The target is a small bacterial protein containing an ABM domain. Its binding site runs along a helical stretch bearing both charged and small residues, and extends onto neighbouring strands and a proline-containing loop. The binder is an antibody Fv, with chains VH and VL.

Target sequence: MSVLIRFSPPSLTADQYDQAVGRLNEAGVFPADGLDYEICYGSDDNLRVSQVWDTREQLDAFGARLTPILSELGINPGEPEILEVHNVIHRGERG

Starting Fv: VH: QVQLVQSGAEVKKPGSSVKVSCKASGYNIRNYPIEWVRQAPGQGLEWMGIIDPLDDKTDYNQRFKGRVTITADESTSTAYMELSSLRSEDTAVYYCARPIVVGLGHLGLWGQGTLVTVSS VL: DIVMTQTPLSLSVTPGQPASISCRSSQSLVYDGSLNLLHWYLQKPGQSPQLLIYEASYRFSGVPDRFSGSGSGTDFTLKISRVEAEDVGVYYCMQSLEGPYTFGQGTKLEIK

Structure prediction before any mutation:
């Protein structure tokens, strides 16, 4: 079952996001199995992150690698929203 | 203030059932599995089972198979554990717990526990 | 089921001295080639368990840095560099690699 997770941290800057991605890359986490999309959006200190995963299990495995990195960087992920994906229309597809 | 608040202590007779509630607040209950752990007096911790409220999939410790049922009700933000055919050795404190963020089974948030006493 | 074995089952420690607790699993706890799904909890007298260390070596938020975890595969260690009075309680390791999730027997830490 495909899932979307939306992180709405109380505060997240572009520098913090870039540091987290850098640490994940150094740890060999990306490219992550089952990650369809990750989108970081918003402005200033209010960035949000959404991801679409092929399965909840792949999301959870990613989370196990993400959580210690966020802790080391002092990033509070907040309480994410996790929802079932009904459909994704990719670039160039008809809806 | 994310928290899990459990129902009060119960005294039960052998052969009956008990249903313990675990109310989640400060987050959407569908976002995390809820797990149940028990502790007999003076004893260690014993994992009972898990529910993923997103799809209601459950997994139970086989030593409780047929006696434990775990459910969740999103509309009341409450998970339940029902243990049937109670025996005196089921006297224990029953805890609900969940992970702190997405991850692989670390239990960072625990309810306060519910004492269930089974005596004739 | 994965059996978790803790040693010692009881510790009596002078305040300010180090303590070390061992946890051994009946099979490797490595997930996906690199993650050790082994966690440490402290249950203080009269309280619910609280998470100390997750994935073998990462301190949970708010846990003092005198607590550290190490090990991989089947052998894991929790260390307290300087035991304080508030550290009294029962320490448990737990595996989350496969269901049923299982705990060690517990290690009771006391101040002498």
């Amino acid at each position: 079952m495909s899932v979307l997770i939306r992180f709405s941290p109380p505060s997240l800057t572009a520098d913090q996001y870039d540091q987290a991605v850098g640490r994940l890359n150094e740890a060999g986490v990306f490219p992550a199995d089952g990650l369809d999309y990750e989108i970081c959006y918003g402005s200033d200190d209010n960035l949000r992150v959404s991801q679409v995963w092929d399965t909840r299990e792949q999301l959870d495995a990613f989370g196990a690698r993400l959580t210690p990195i966020l802790s080391e960087l002092g990033i509070n992920p907040g309480e994410p929203e996790i929802l079932e994906v009904h459909n994704v229309i990719h670039r160039g597809e008809r809806g | 203030q994310v928290q899990l608040v459990q129902s009060g202590a119960e005294v039960k007779k052998p052969g009956s059932s008990v249903k313990v509630s675990c109310k989640a607040s400060g987050y959407n209950i569908r976002n995390y599995p809820i797990e149940w752990v028990r502790q007999a007096p003076g004893q260690g911790l014993e994992w009972m089972g898990i529910i993923d409220p997103l799809d209601d999939k459950t997994d139970y410790n086989q030593r409780f198979k047929g006696r434990v049922t775990i459910t969740a009700d999103e509309s009341t933000s409450t998970a339940y554990m029902e243990l049937s055919s109670l025996r005196s050795e089921d006297t224990a404190v029953y805890y609900c717990a969940r992970p702190i963020v997405v991850g692989l089974g670390h239990l960072g948030l625990w309810g306060q526990g519910t004492l269930v006493t089974v005596s004739s | 089921d994965i059996v978790m074995t803790q040693t010692p089952l009881s510790l009596s420690v002078t305040p300010g001295q180090p303590a070390s607790i061992s946890c051994r699993s009946s099979q490797s706890l490595v997930y996906d080639g690199s993650l050790n799904l082994l966690h440490w909890y402290l249950q203080k007298p009269g309280q619910s368990p609280q998470l100390l260390i997750y994935e073998a070596s990462y301190r949970f938020s708010g846990v003092p840095d005198r607590f550290s975890g190490s090990g991989s595969g089947t052998d894991f260690t929790l260390k307290i560099s300087r035991v304080e009075a508030e550290d009294v309680g029962v320490y448990y390791c737990m595996q989350s690699l496969e269901g049923p999730y299982t705990f060690g027997q517990g290690t009771k830490l006391e101040i002498k």

Residues are numbered sequentially along each chain, not by an antibody scheme. At the outset, CDR-H3 and VL meet the target's helical stretch between Leu59 and Pro68, while CDR-H1 lies along target Glu79 to Ile82. All structures and changes in binding described here are computed predictions, and none has been confirmed by measurement. Each mutant is made from, and compared with, the best design so far, called the template.

VL Y58F removes the hydroxyl from a CDR-L2 tyrosine that rests against target Pro68. In the prediction, this mutant looks like neither a better nor a worse binder than the template, which is retained. Phenylalanine meets the same proline, suggesting that the ring makes this contact and the hydroxyl adds little.

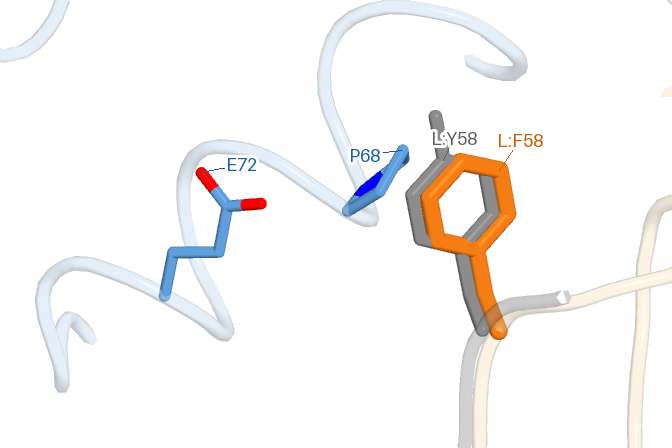
VL Y58F beside target Pro68 and Glu72, with the old side chain in gray, the new one in orange and target residues in blue. Here and below, any dashes link polar atoms that lie close in one sampled model; the text follows the consensus of the predictions, so the two can differ.

VH L54G deletes a CDR-H2 side chain that grazes target Met1, Val3 and Glu84. Under this mutation, interaction with the target is expected to be disfavoured, and the template keeps leucine. The mutant cannot be placed reliably, so its contacts offer no explanation. Glycine may loosen the loop or remove useful nonpolar surface.

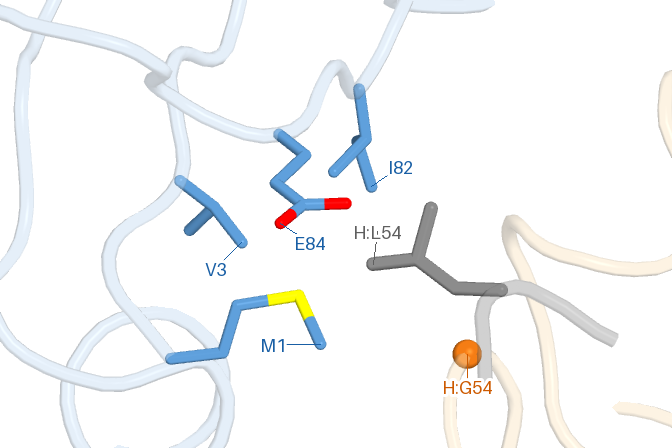
VH L54G with target Met1, Val3, Ile82 and Glu84.

VH V102L lengthens a CDR-H3 side chain that touches target Leu59 and Gly63. Once it is introduced, the modelled interaction strengthens, and the mutant becomes the template. Leu102 still meets Gly63, reaches target strand residues Ile5 and Phe7, and forms a backbone hydrogen bond with target Thr67. Nearby, VH Val101 shifts from target Pro77 to Thr67, while CDR-H1 loses a contact with target Glu81 and a hydrogen bond to Glu79. The longer side chain probably fills the hydrophobic space between helix and strand well enough to outweigh those losses.

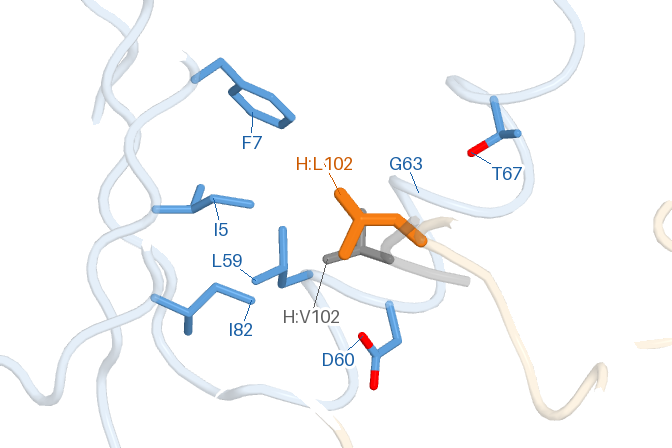
VH V102L among target Ile5, Phe7, Leu59, Gly63 and Thr67.

VH V101F places an aromatic ring at the adjacent position, where valine now leans on target Thr67. This mutant looks like a better binder than the template in the prediction, and is carried forward. Phe101 keeps Thr67 and adds target Phe7, Pro77 and Pro80. VH Leu102 also gains target Leu59, and the VL framework residue Tyr54 touches target Pro68. Aromatic faces fit well against prolines and other aromatic rings, which likely lets Phe101 span helix, strand and loop.

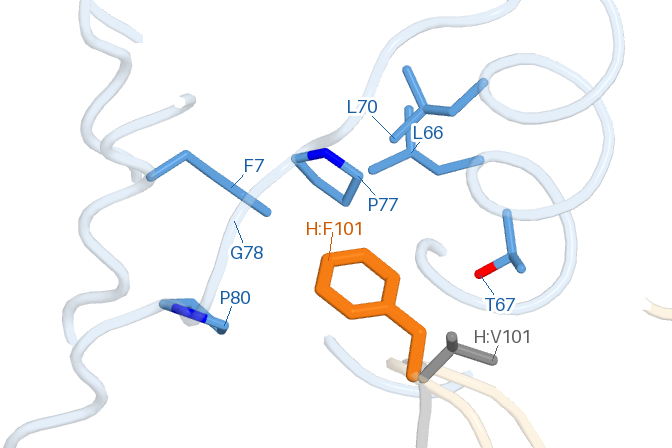
VH V101F among target Phe7, Thr67, Pro77 and Pro80.

VH L54F enlarges the CDR-H2 leucine, which in this template lies against target Met1. Interaction with the target is predicted to be essentially unaffected, and the mutation is not adopted. The ring touches target Met1, Val3, Ile82, Leu83 and Glu84. The contacts do not explain why this broader footprint brings no gain; leucine may already supply what the edge of the site can use.

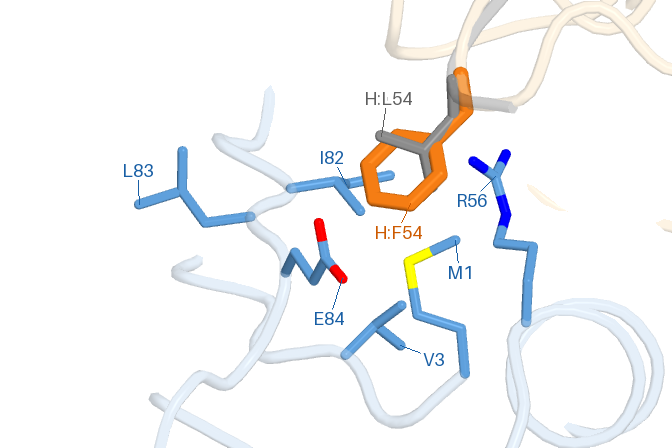
VH L54F with target Met1, Val3, Ile82, Leu83 and Glu84.

VL S34D puts a negative charge on a CDR-L1 position whose serine hydrogen-bonds to target Arg65. Once it is introduced, the computed interaction persists much as before, so serine stays. Asp34 forms a salt bridge with Arg65, and VL Asp32 gains one too. The cost of desolvating another carboxylate and holding two close together may cancel the added attraction.

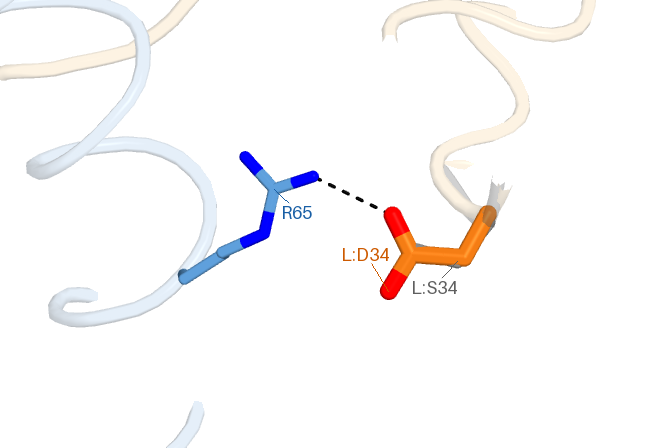
VL S34D beside target Arg65.

VH L104N substitutes a polar amide for a CDR-H3 leucine that covers target Asp60, Ala61 and Ala64. As modelled, the mutant looks like a worse binder than the template and is set aside. Asparagine only brushes Asp60. VH Leu102 loses its contact with target Leu59 and its hydrogen bond to Thr67, while VH Asn31 rearranges along target Pro80 to Ile82. The alanine methyl groups offer an amide no hydrogen-bond partner, so this patch probably needs a nonpolar cover.

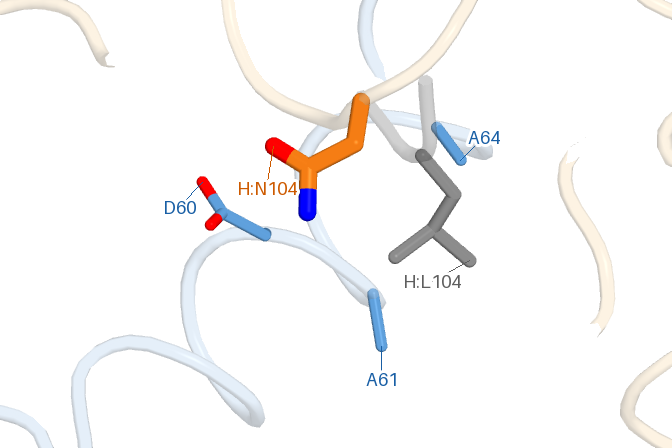
VH L104N with target Asp60, Ala61 and Ala64.

VH N31S shortens a CDR-H1 asparagine that hydrogen-bonds to the backbone of target Pro80, touches Ile82 and makes a backbone hydrogen bond with Arg56. Under this mutation, interaction is predicted to be disfavoured, and asparagine is retained. Serine keeps the Arg56 and Ile82 contacts but bonds to the backbone of Ile82 in place of Pro80. Nearby VH residues gain contacts with target Glu79 to Glu81, while VL Tyr54 leaves target Pro68. The longer amide may seat the loop better, though these mixed changes give no clear cause.

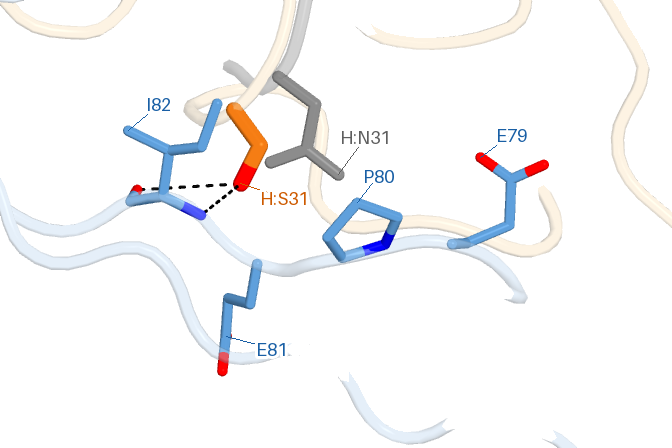
VH N31S alongside target Glu79, Pro80, Glu81 and Ile82.

VH I100F alters a CDR-H3 isoleucine that has no persistent contact with the target. Once the ring is introduced, the predicted interaction strengthens, and this mutant takes over as the template. Phe100 lies against target Thr67, although VH Leu102 gives up target Leu59. The ring probably covers helix surface that isoleucine cannot reach, and may also help shape the loop.

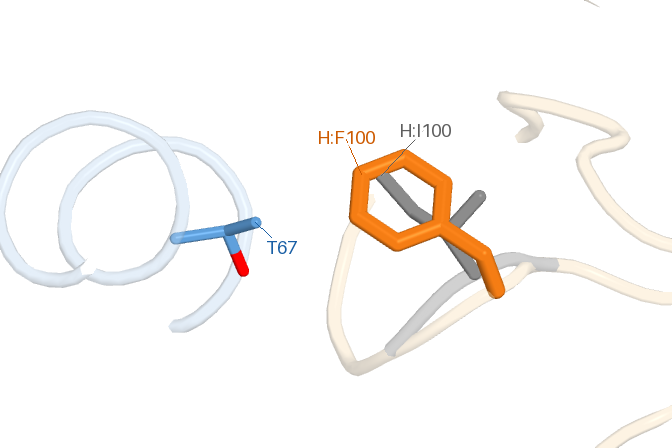
VH I100F beside target Thr67.

VH L102P replaces the leucine that contacts target Ile5, Phe7 and Gly63 and makes a backbone hydrogen bond with Thr67. The computed mutant looks like a worse binder than the template, so leucine remains. Proline touches only target Leu59, VH Phe101 loses target Thr67, and VL Tyr54 loses target Pro68. New salt bridges, from VH Arg30 to target Glu84 and from VH Asp52 to target Arg56, do not compensate. Proline is short, restricts the backbone and lacks an amide hydrogen, so it likely spoils both reach and loop geometry.

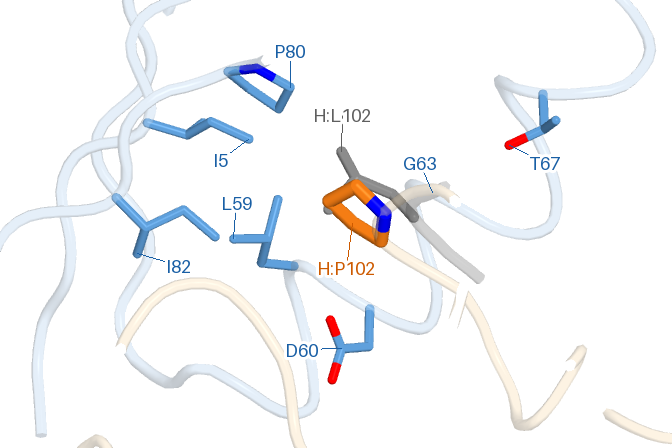
VH L102P among target Ile5, Leu59, Gly63 and Thr67.

VH Y32K puts a positive charge in place of a CDR-H1 tyrosine that skims target Arg56, Glu79 and Pro80. Interaction with the target is expected to be disfavoured, and the template stands. Yet lysine forms a salt bridge with Glu79, and VH Val2 and Tyr27 also come against that glutamate. These gains do not account for the result. An exposed ion pair may be worth less than the support a ring gives the surrounding loops.

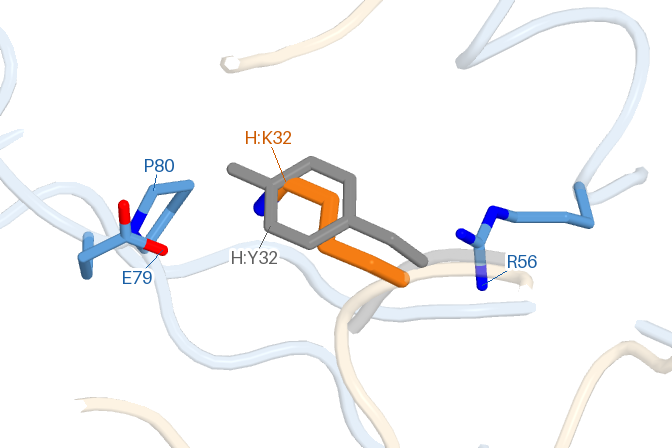
VH Y32K with target Arg56, Glu79 and Pro80.

VL Y58F is now made in the template with the altered CDR-H3, where the tyrosine still rests on target Pro68. Once it is introduced, the modelled interaction persists essentially unaltered, and tyrosine is kept. The proline contact survives, so the hydroxyl appears dispensable in both backgrounds.

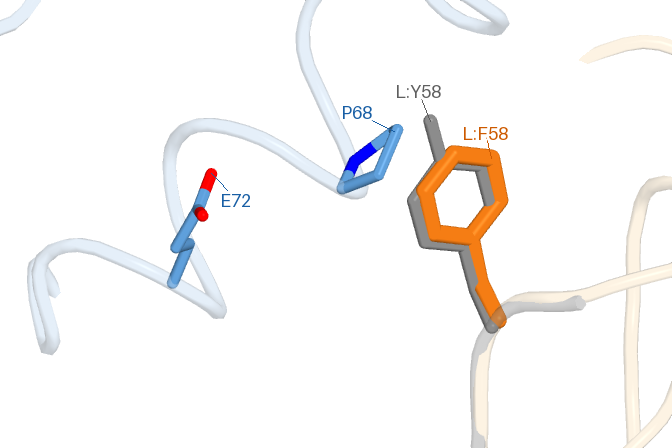
VL Y58F near target Pro68 and Glu72.

VH R30Q neutralises a CDR-H1 arginine that has only glancing contact with target Arg56. By prediction, the mutant looks neither better nor worse than the template, which is unchanged. Glutamine is similarly peripheral to Arg56. Any repulsion between the two arginines is probably too weak for its removal to matter.

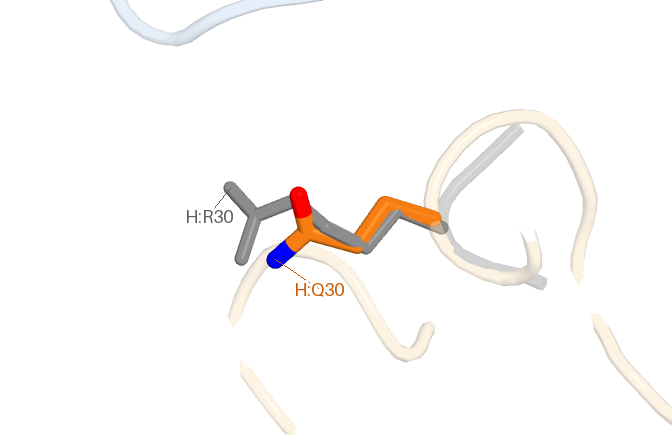
The old and new side chains of VH R30Q.

VH L104F sets a ring where leucine covers target Asp60, Ala61 and Ala64. Under this mutation, the computed interaction is about the same, and leucine stays. Phenylalanine keeps Asp60 and Ala61 but trades Ala64 for target Glu57. Among other shifts, VH Gly103 gains a backbone hydrogen bond with Asp60 and VL Tyr54 loses target Pro68. Taken with the asparagine mutant, this suggests that nonpolar character matters more here than exact shape.

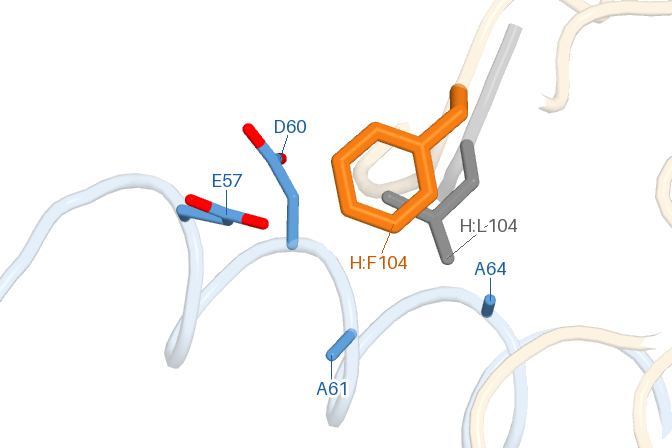
VH L104F with target Glu57, Asp60, Ala61 and Ala64.

VH L102I moves the branch point of the side chain that meets target Ile5, Phe7 and Gly63. Once it is introduced, the predicted interaction holds roughly steady, and the template is retained. Isoleucine reproduces those contacts and the backbone hydrogen bond with target Thr67. Since it branches as valine does yet performs like leucine, valine's shortfall is probably one of size.

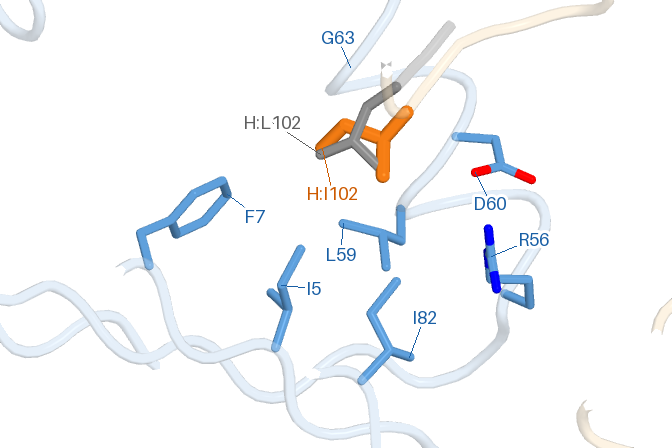
VH L102I among target Ile5, Phe7, Leu59 and Gly63.

VL D32M exchanges a CDR-L1 aspartate, which holds target Arg65 by a salt bridge and a backbone hydrogen bond, for an uncharged residue. In the model, this mutant looks like a worse binder than the template and is not kept. Methionine loses both links and only grazes target Asp33 and Ala61. The likely cost is leaving the arginine without its charged partner.

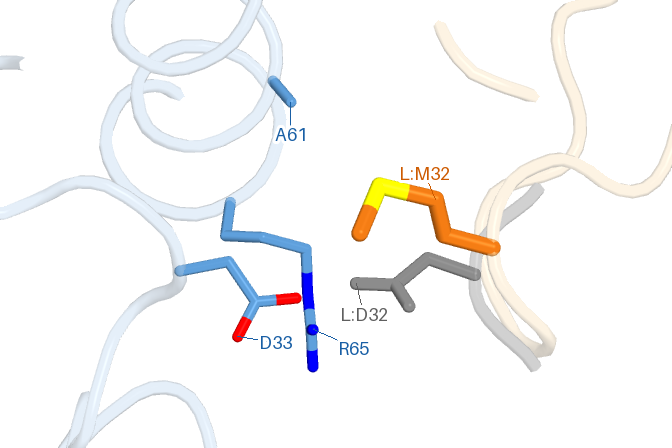
VL D32M with target Asp33, Ala61 and Arg65.

The best design of the series is VH I100F/V101F/V102L with VL unchanged. It is predicted to bind far better than the starting Fv, and its interface is modelled with confidence.

Its sequence: VH: QVQLVQSGAEVKKPGSSVKVSCKASGYNIRNYPIEWVRQAPGQGLEWMGIIDPLDDKTDYNQRFKGRVTITADESTSTAYMELSSLRSEDTAVYYCARPFFLGLGHLGLWGQGTLVTVSS VL: DIVMTQTPLSLSVTPGQPASISCRSSQSLVYDGSLNLLHWYLQKPGQSPQLLIYEASYRFSGVPDRFSGSGSGTDFTLKISRVEAEDVGVYYCMQSLEGPYTFGQGTKLEIK

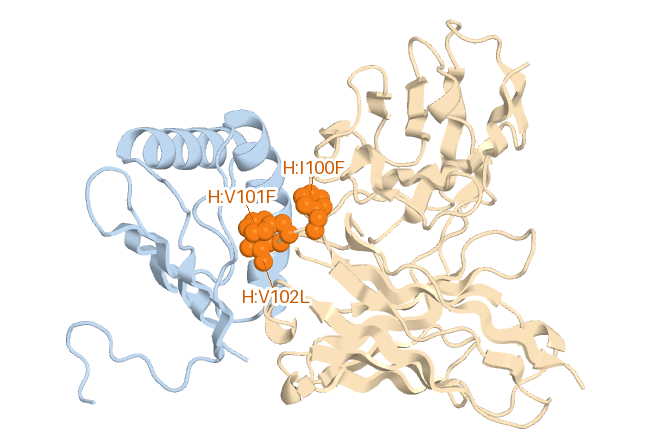
The whole complex, with the target in pale blue, the Fv in pale orange and the side chains of VH I100F/V101F/V102L as orange spheres.

For this target, the predictions favour a hydrophobic CDR-H3 flanked by well-placed polar contacts. Phenylalanine at VH 100 covers target Thr67, and another at VH 101 spans target Phe7, Thr67, Pro77 and Pro80. Leucine or isoleucine at VH 102 reaches target Ile5 and Phe7, while leucine or phenylalanine at VH 104 covers the helix around target Ala61. On the flanks, the predictions favour VH Asn31 against the target backbone and VL Asp32 against target Arg65. Either tyrosine or phenylalanine serves at VL 58, and there is similar latitude between serine and aspartate at VL 34, arginine and glutamine at VH 30, and leucine and phenylalanine at VH 54. The substitutions to avoid are proline at VH 102, asparagine at VH 104, glycine at VH 54, serine at VH 31, lysine at VH 32 and methionine at VL 32. The predicted gains come from larger nonpolar side chains at the centre of the site, whereas extra salt bridges around its rim bring none.